Student: An arginine on a helix of the target, cytochrome c, sits ringed by side chains from a 67-residue minibinder, and I'd like to understand the interface around it.

The target sequence is: MGIRVPAMVLAVWLLPLQVSAQATGPSGQAMAQTCYVCHGPAGKSDGPIASLAGLPRDHIVRQMADFKADRRPGTIMNRIAKGYSDEQIAAIADFIATLK

The starting binder is: MSEKEKKEARNRKNARRLLTIIRILLMIIATNPESTEKEIRRDIETIIFLLDIIESNDFERYKKVGW

Folding the sequences together gives this model.
């Protein structure tokens, strides 16, 4: 009757814990919802702030990166873009690019 | 609604959008300790610009500047 089974169970638990620490961010769809506060529902603006719907994925990625690095002047988007990682920007752009 | 009432409703909606930007900029200034003096000065200039637009209902000025 072996008591060594608990030691192997502990090793299994340690491996998943290390990986799961990296997966805590919201989805691109969820993050995109906050964009609609200014850019309009589903990224369609009927006012003075630009629409996002219809923009290509790579255009969104490039513009957000340029805002983040202060290469592109904006009013508030420079401050907003700095709050996102490059991975989050890509996820947002992937989702917004599906909008018509 | 009359055409005048439609225009006034559109202006109020546009003003609320710009007021939301102002609120967010003020919140960033108040809560982000990594904000530089240059960034804060620019935020304040942006807020003044947005207030001028709201007071004049000249939302085409914001469209010309962009984001």
């Amino acid at each position: 009757m072996g008591i060594r089974v608990p030691a192997m169970v502990l090793a299994v638990w340690l491996l998943p814990l290390q990986v799961s620490a990296q997966a805590t961010g919201p989805s691109g769809q969820a993050m995109a919802q906050t964009c609609y506060v200014c850019h309009g529902p589903a990224g369609k603006s009927d006012g003075p702030i630009a629409s996002l719907a219809g923009l290509p994925r790579d255009h969104i990625v490039r513009q957000m990166a340029d805002f983040k690095a202060d290469r592109r002047p904006g009013t508030i988007m420079n401050r907003i873009a700095k709050g996102y990682s490059d991975e989050q920007i890509a996820a947002i752009a992937d989702f917004i690019a599906t909008l018509k | 609604m009359s055409e005048k009432e439609k225009k006034e409703a559109r202006n109020r909606k546009n003003a609320r959008r710009l007021l939301t930007i102002i609120r967010i900029l003020l919140m960033i200034i108040a809560t982000n300790p990594e904000s530089t003096e240059k960034e804060i000065r620019r935020d304040i200039e942006t807020i003044i610009f947005l207030l001028d637009i709201i007071e004049s209902n000249d939302f085409e000025r914001y469209k010309k500047v962009g984001w």

Tutor: Every structure and binding effect here is a computed prediction, not a laboratory measurement. Each binder mutant is compared with the parent sequence, meaning the best design so far.

Student: Binder Ile28 and Asp43 both lie against that arginine, Arg79, with Asp43 forming a salt bridge. Does the I28K, D43A mutant show enhanced predicted affinity?

Tutor: No, it is predicted to be greatly diminished, and no reliable complex emerges. Adding a positive charge while removing a negative one probably repels the arginine, though neither edit can be blamed alone.

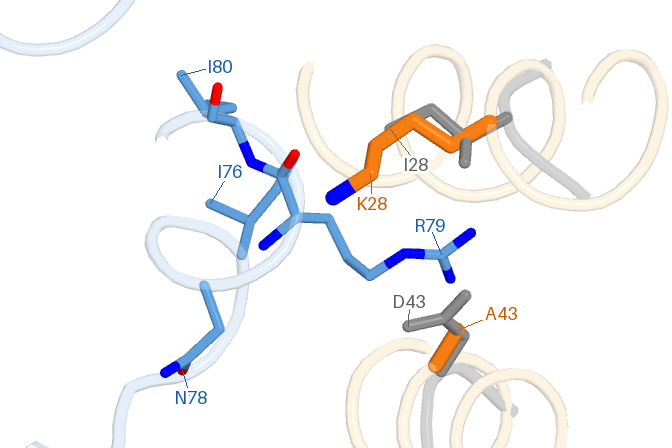
I28K and D43A are overlaid on the parent pose near target Ile76, Asn78, Arg79 and Ile80, with old side chains gray, new ones orange and target residues blue. Dashes in these pictures mark polar contacts in a single prediction; the text counts only contacts that most of the models share.

Student: Binder Trp67 nestles against target His39, Ala50, Leu52, Phe67 and Met77, while its backbone hydrogen-bonds to Thr75 and Ile76. Tell me whether W67P affects binding.

Tutor: It seems to: predicted binding weakens. Proline keeps those backbone bonds and adds one to target Met77, but rests only against Ile49 and Met77. The small ring probably cannot replace the indole's broad surface.

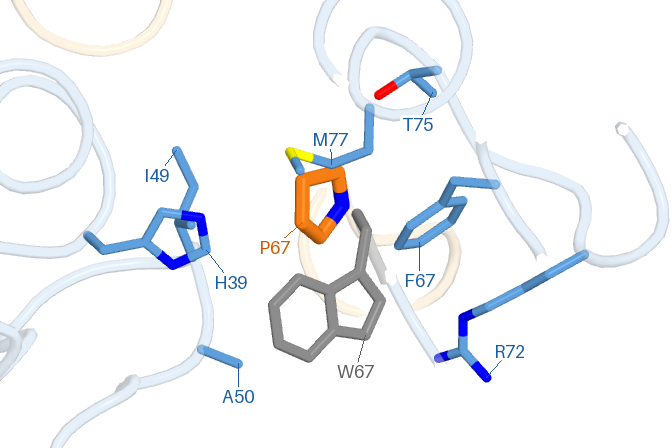
W67P is shown among target His39, Ile49, Ala50, Phe67, Thr75 and Met77.

Student: Binder Ile24 touches target Ile76, and binder Tyr62 lies against target Pro48, Ile49 and Thr75, hydrogen-bonding to the last. How should I24L with Y62F rank against the parent sequence?

Tutor: Far below it in the predictions, without a dependable placement. Losing the tyrosine hydroxyl may matter, but so may the leucine's different branching.

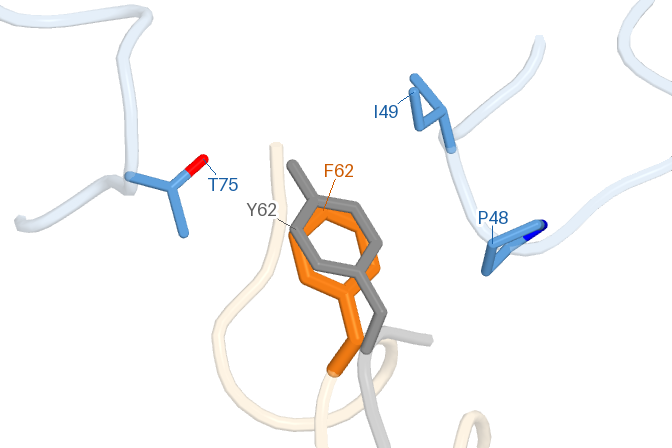
Y62F is shown beside target Pro48, Ile49 and Thr75.

Student: Binder Phe59 rests on target Pro48. Compare F59I with the parent sequence: which binds more tightly?

Tutor: The parent sequence is predicted to, by a wide margin. The mutant's position on the target is uncertain. Aromatic faces pair well with proline rings, and a branched isoleucine probably makes a poor substitute.

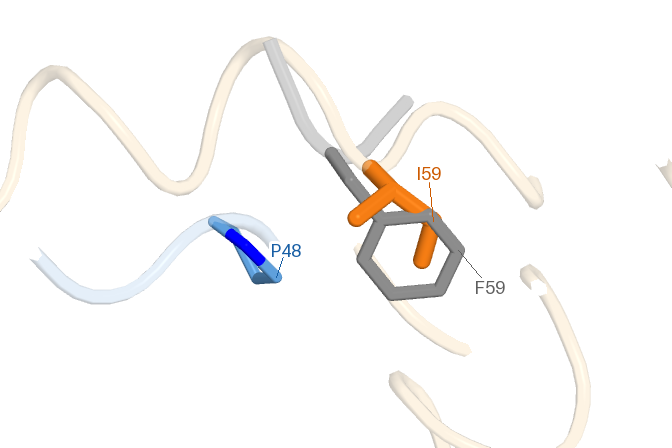
F59I is overlaid on the parent pose beside target Pro48.

Student: Binder Thr46 sits against target Thr75. Does T46Y enhance affinity?

Tutor: No, computed affinity falls sharply, and no convincing bound arrangement appears. Tyrosine is probably too bulky for a spot where the binder's second helix approaches the target loop.

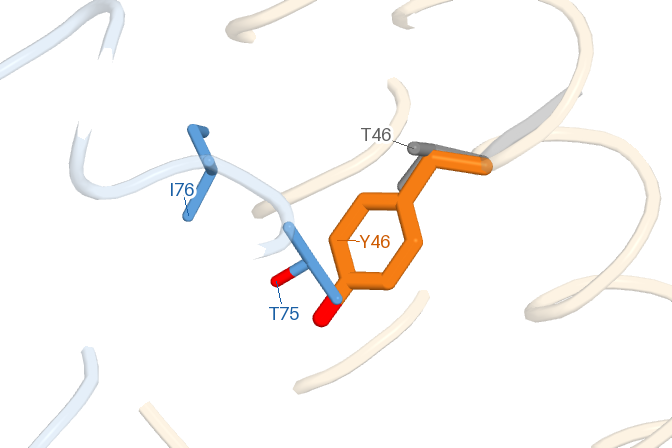
T46Y is overlaid on the parent pose near target Thr75 and Ile76.

Student: Binder Arg17 only grazes target Val37, Cys38 and Ile49. Tell me whether R17S affects binding.

Tutor: It seems to: predicted binding improves, so R17S joins the parent sequence. Serine just brushes target Ile49, and no new contact explains the gain. Perhaps a long, charged side chain is costly to accommodate beside this largely nonpolar patch.

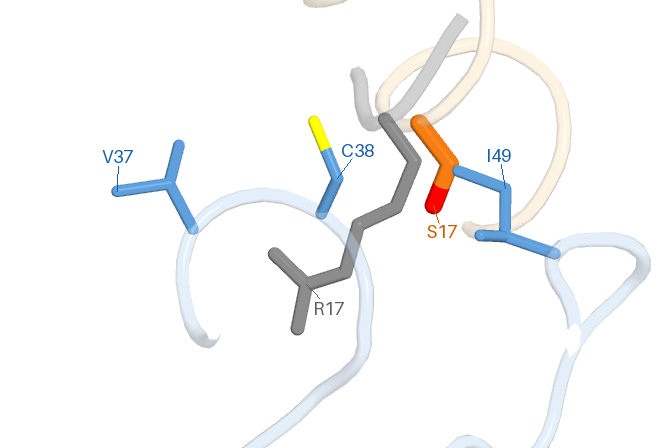
R17S is shown near target Val37, Cys38 and Ile49.

Student: With binder Ser17 now skimming target Ile49, how should S17W rank?

Tutor: Far below the parent sequence in modelled binding, with no trustworthy placement. Since serine outranks both arginine and tryptophan, I infer that room here is limited.

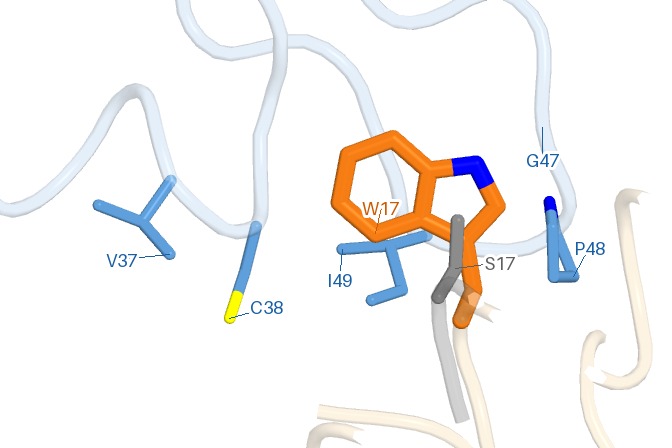
S17W is shown with target Val37, Cys38, Gly47, Pro48 and Ile49.

Student: Take F59I in the Ser17 background, again replacing the ring that meets target Pro48. Which binds more tightly, mutant or parent sequence?

Tutor: The parent sequence, by a large predicted margin. The binder shifts and its Ile59 has no lasting target contact. Binder Tyr62 loses its hydrogen bond to target Thr75, binder Lys63 leaves target Pro48, and binder Gly66 loses its backbone bond to target Ala50. The phenylalanine may therefore position this whole end of the binder.

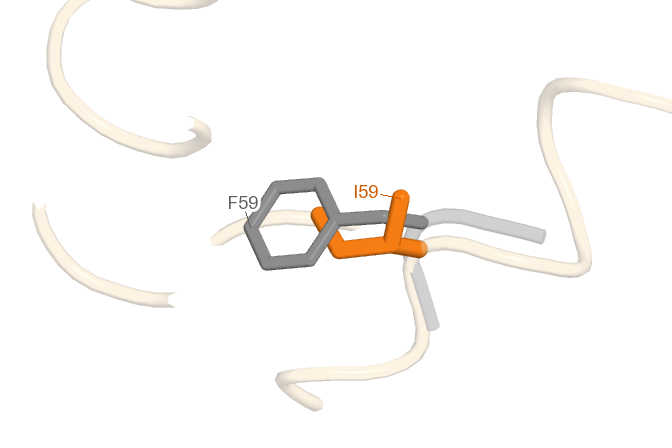
F59I is shown with the old binder laid onto the new pose and no target residue close enough to draw.

Student: Binder Ile28 leans on target Arg79. Does I28W show enhanced affinity over the parent sequence?

Tutor: No, predicted affinity is diminished. Tryptophan reaches target Ile76 as well as Arg79, and binder Phe49 meets target Thr75, but binder Arg42 comes close to target Lys82. Repulsion between those positive charges may outweigh the added packing.

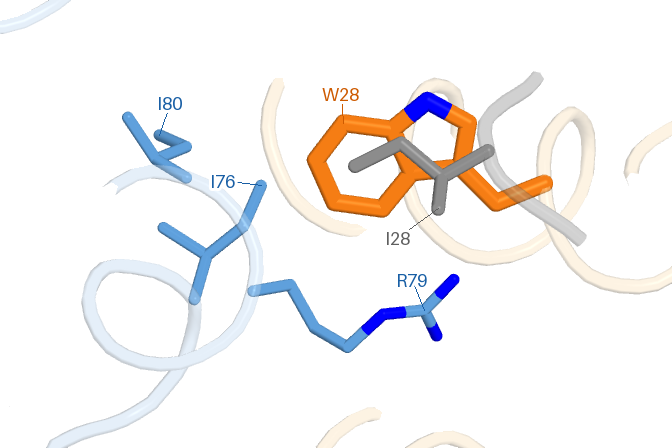
I28W is shown beside target Ile76, Arg79 and Ile80.

Student: Binder Asp43 pairs with target Arg79, and binder Tyr62 meets target Pro48, Ile49 and Thr75. Where does D43N with Y62W rank?

Tutor: Far below the parent sequence, by prediction, and its binding mode is unresolved. Asparagine lacks the charge for a salt bridge, while tryptophan is larger than tyrosine and has no hydroxyl. Either edit, or both, could be responsible.

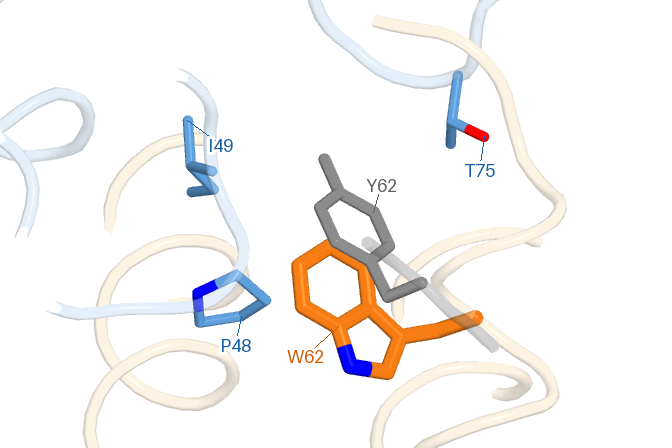
Y62W is shown beside target Pro48, Ile49 and Thr75.

Student: Binder Asn14 lies against target Pro48. Between N14V and the parent sequence, which binds more tightly?

Tutor: The parent sequence is expected to, by far. The mutant sits differently, its valine only glancing off target Val37. Valine branches close to the backbone and may fit poorly against the proline's loop.

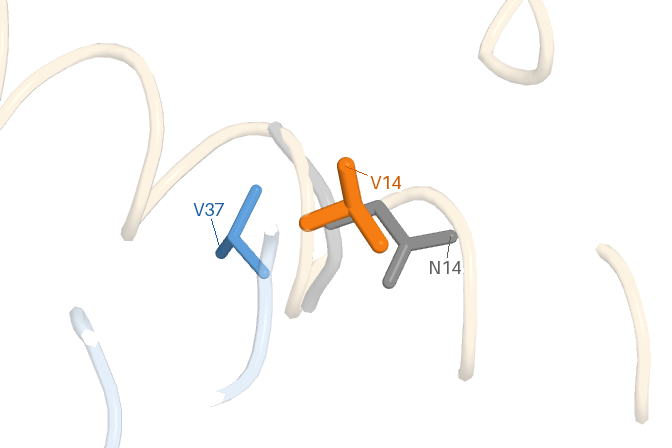
N14V is shown near target Val37, with the old binder laid onto the new pose.

Student: Binder Arg42 forms a salt bridge with target Asp70, hydrogen-bonds to the Gly74 backbone, and both touches and hydrogen-bonds to Asn78. Does R42M enhance affinity?

Tutor: No, modelled affinity is much diminished. The binder adopts another orientation, with methionine making no consistent target contact. This flexible side chain seems to give up the polar interactions without supplying packing in return.

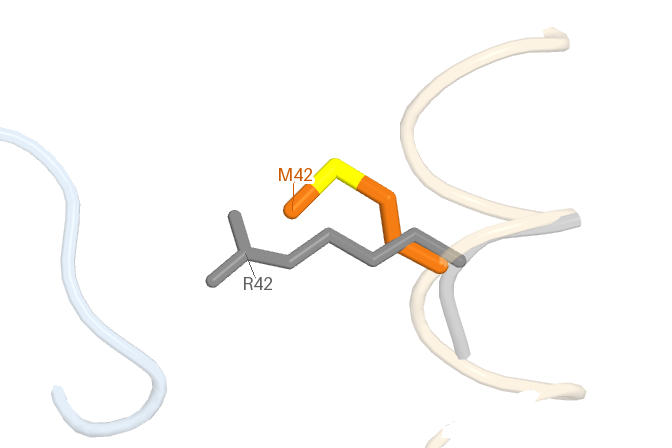
R42M is shown with the old binder laid onto the new pose and no target residue within drawing range.

Student: Binder Ile21 contacts target Ile49 and Ile76. Tell me whether I21F affects binding.

Tutor: It seems to: predicted binding weakens severely, leaving no well-defined complex. Phenylalanine is also hydrophobic, but its rigid ring probably overfills the space by those isoleucines.

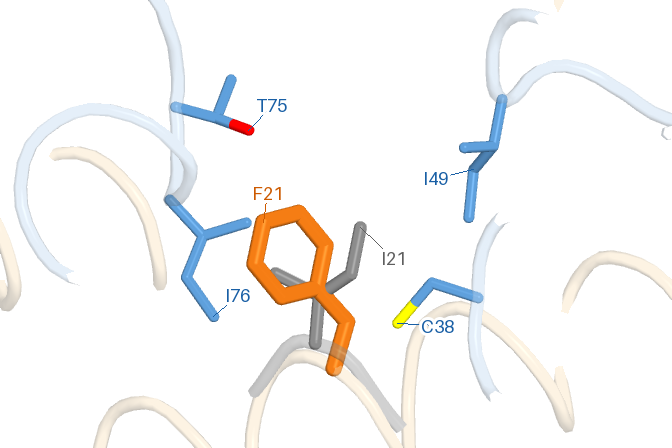
I21F is overlaid on the parent pose among target Cys38, Ile49, Thr75 and Ile76.

Student: Returning to binder Thr46, which touches target Thr75, how should T46N rank?

Tutor: Above the parent sequence in predicted binding, so it is carried forward with R17S. Asparagine keeps that contact and hydrogen-bonds to the backbone of target Gly74 and Thr75, while binder Phe49 also settles against Thr75. A compact amide probably satisfies the loop's exposed backbone where tyrosine would crowd it.

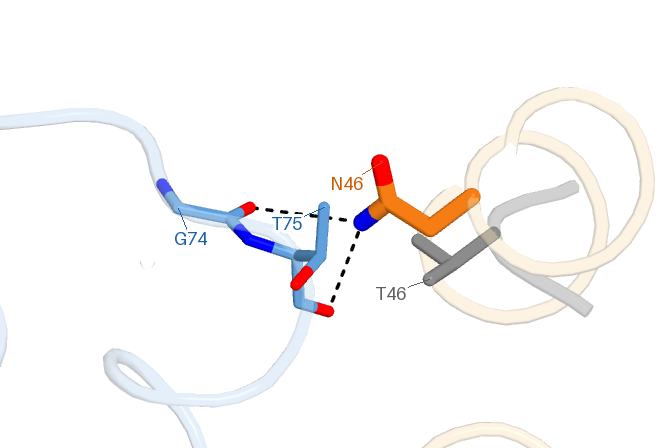
T46N is shown beside target Gly74 and Thr75.

Student: I21A replaces the binder isoleucine lying against target Ile49 and Ile76. Which binds more tightly, this mutant or the parent sequence?

Tutor: The parent sequence, with a large computed advantage. Alanine scarcely reaches target Cys38 and Ile76. Binder Leu18 and Leu25 pick up contacts with target Ile49 and Arg79, respectively, but binder Gly66 and Trp67 lose backbone hydrogen bonds. Together with I21F, this suggests the position needs a medium-sized hydrophobic side chain.

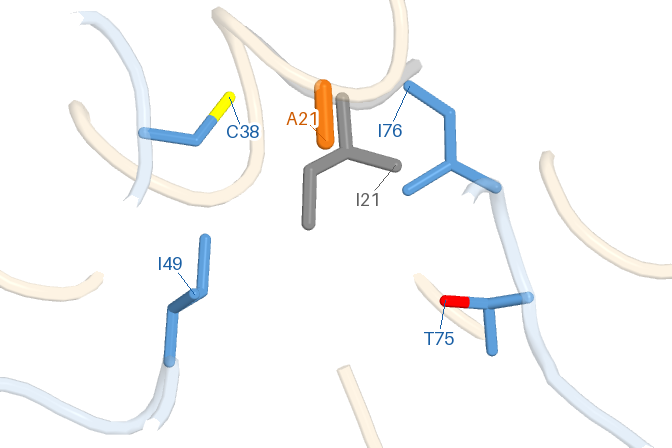
I21A is shown among target Cys38, Ile49, Thr75 and Ile76.

Student: Binder Arg23 and Arg41 have no persistent contact with the target. Does R23L with R41E enhance affinity?

Tutor: Yes, predicted affinity is enhanced, and both edits enter the parent sequence. Neither new residue engages the target steadily, although binder Arg42 now rests on target Pro73. The contacts explain little. Reduced positive charge might suit this arginine-rich site or stabilize the binder's helices, but the edits' contributions cannot be separated.

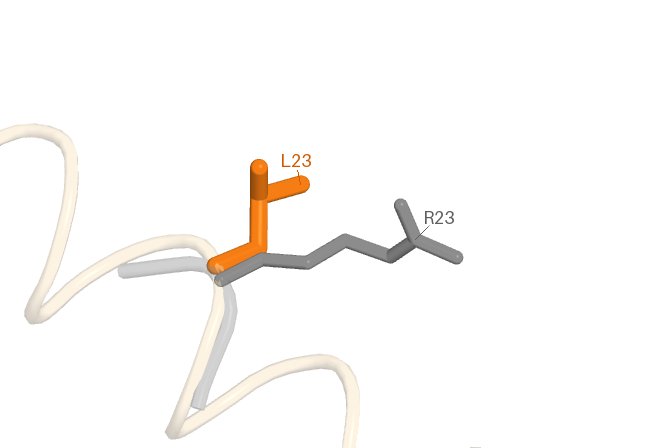
R23L is shown with no target residue near enough to draw.

Student: Binder Ser35, in a loop, hydrogen-bonds to target Arg79. Tell me whether S35W affects binding.

Tutor: It seems to: computed binding weakens greatly. Tryptophan finds no stable partner, binder Glu39 loses its contact with target Arg79 and its salt bridge to Lys82, and binder Arg42 leaves target Pro73. The bulky ring probably disturbs the surrounding polar network.

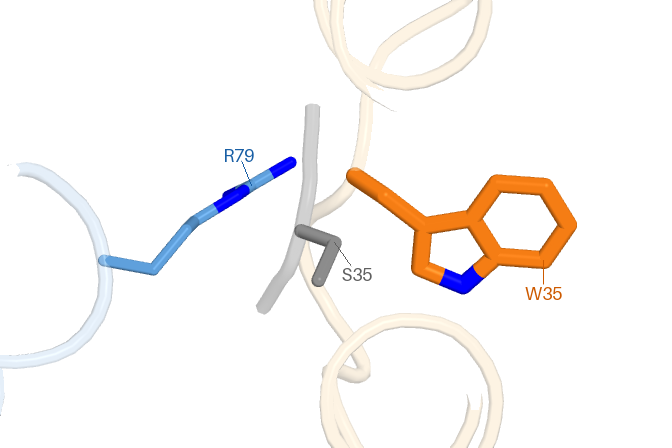
S35W is shown near target Arg79.

Student: Binder Ile28 touches target Arg79, while binder Arg42 engages target Asp70, Pro73, Gly74 and Asn78. How should I28F with R42F rank?

Tutor: About level in the predictions, so the parent sequence stays. Binder Phe28 still meets target Arg79, and binder Phe42 lies against target Pro73 and Gly74. Ring packing may offset the lost polar bonds, or one edit may mask the other's cost.

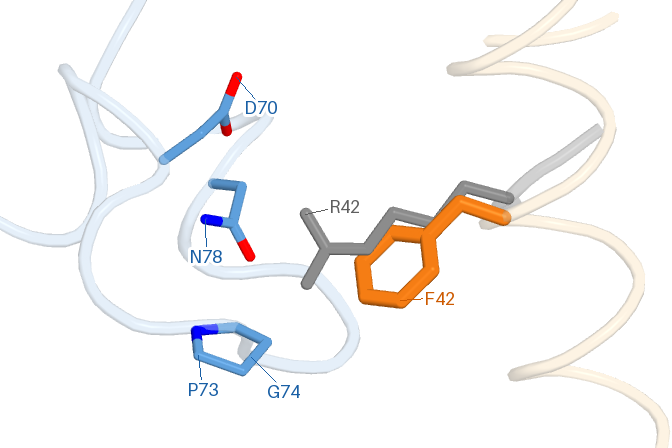
R42F is shown with target Asp70, Pro73, Gly74 and Asn78.

Student: Which design ranks best overall?

Tutor: The one carrying R17S, R23L, R41E and T46N. It is predicted to bind far better than the starting binder, with a confidently modelled interface.

Its sequence is: MSEKEKKEARNRKNARSLLTIILILLMIIATNPESTEKEIERDIENIIFLLDIIESNDFERYKKVGW

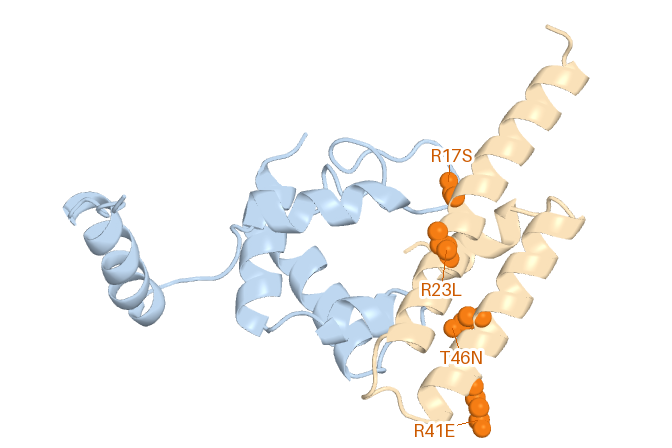
The whole final complex is shown with the target pale blue, the binder pale orange and the side chains that differ from the start as orange spheres.

Student: So what does this target want from a binder?

Tutor: The predictions favor a closely fitted hydrophobic center, with binder Ile21, Ile24 and Leu25 gathered on target Ile76. Beside it, binder Asn14 and the aromatic Phe59 and Tyr62 cover target Pro48, while the large ring of binder Trp67 occupies a pocket that includes target His39, Leu52, Phe67 and Met77.

Around target Arg79 and Lys82, they favor the binder's acidic Glu39 and Asp43, small polar Ser35 and nonpolar Ile28. Along the target loop from Asp70 to Thr75, they favor hydrogen-bond donors, binder Asn46 and Arg42, although phenylalanine at 42 is tolerated alongside I28F. They also prefer a small residue at binder position 17, and the Leu23 and Glu41 pair over arginines.

On the binder, they argue against bulky rings at 17, 21, 35 and 46, tryptophan at 28, valine at 14, methionine at 42, and shrinking the side chains at 21, 59 or 67.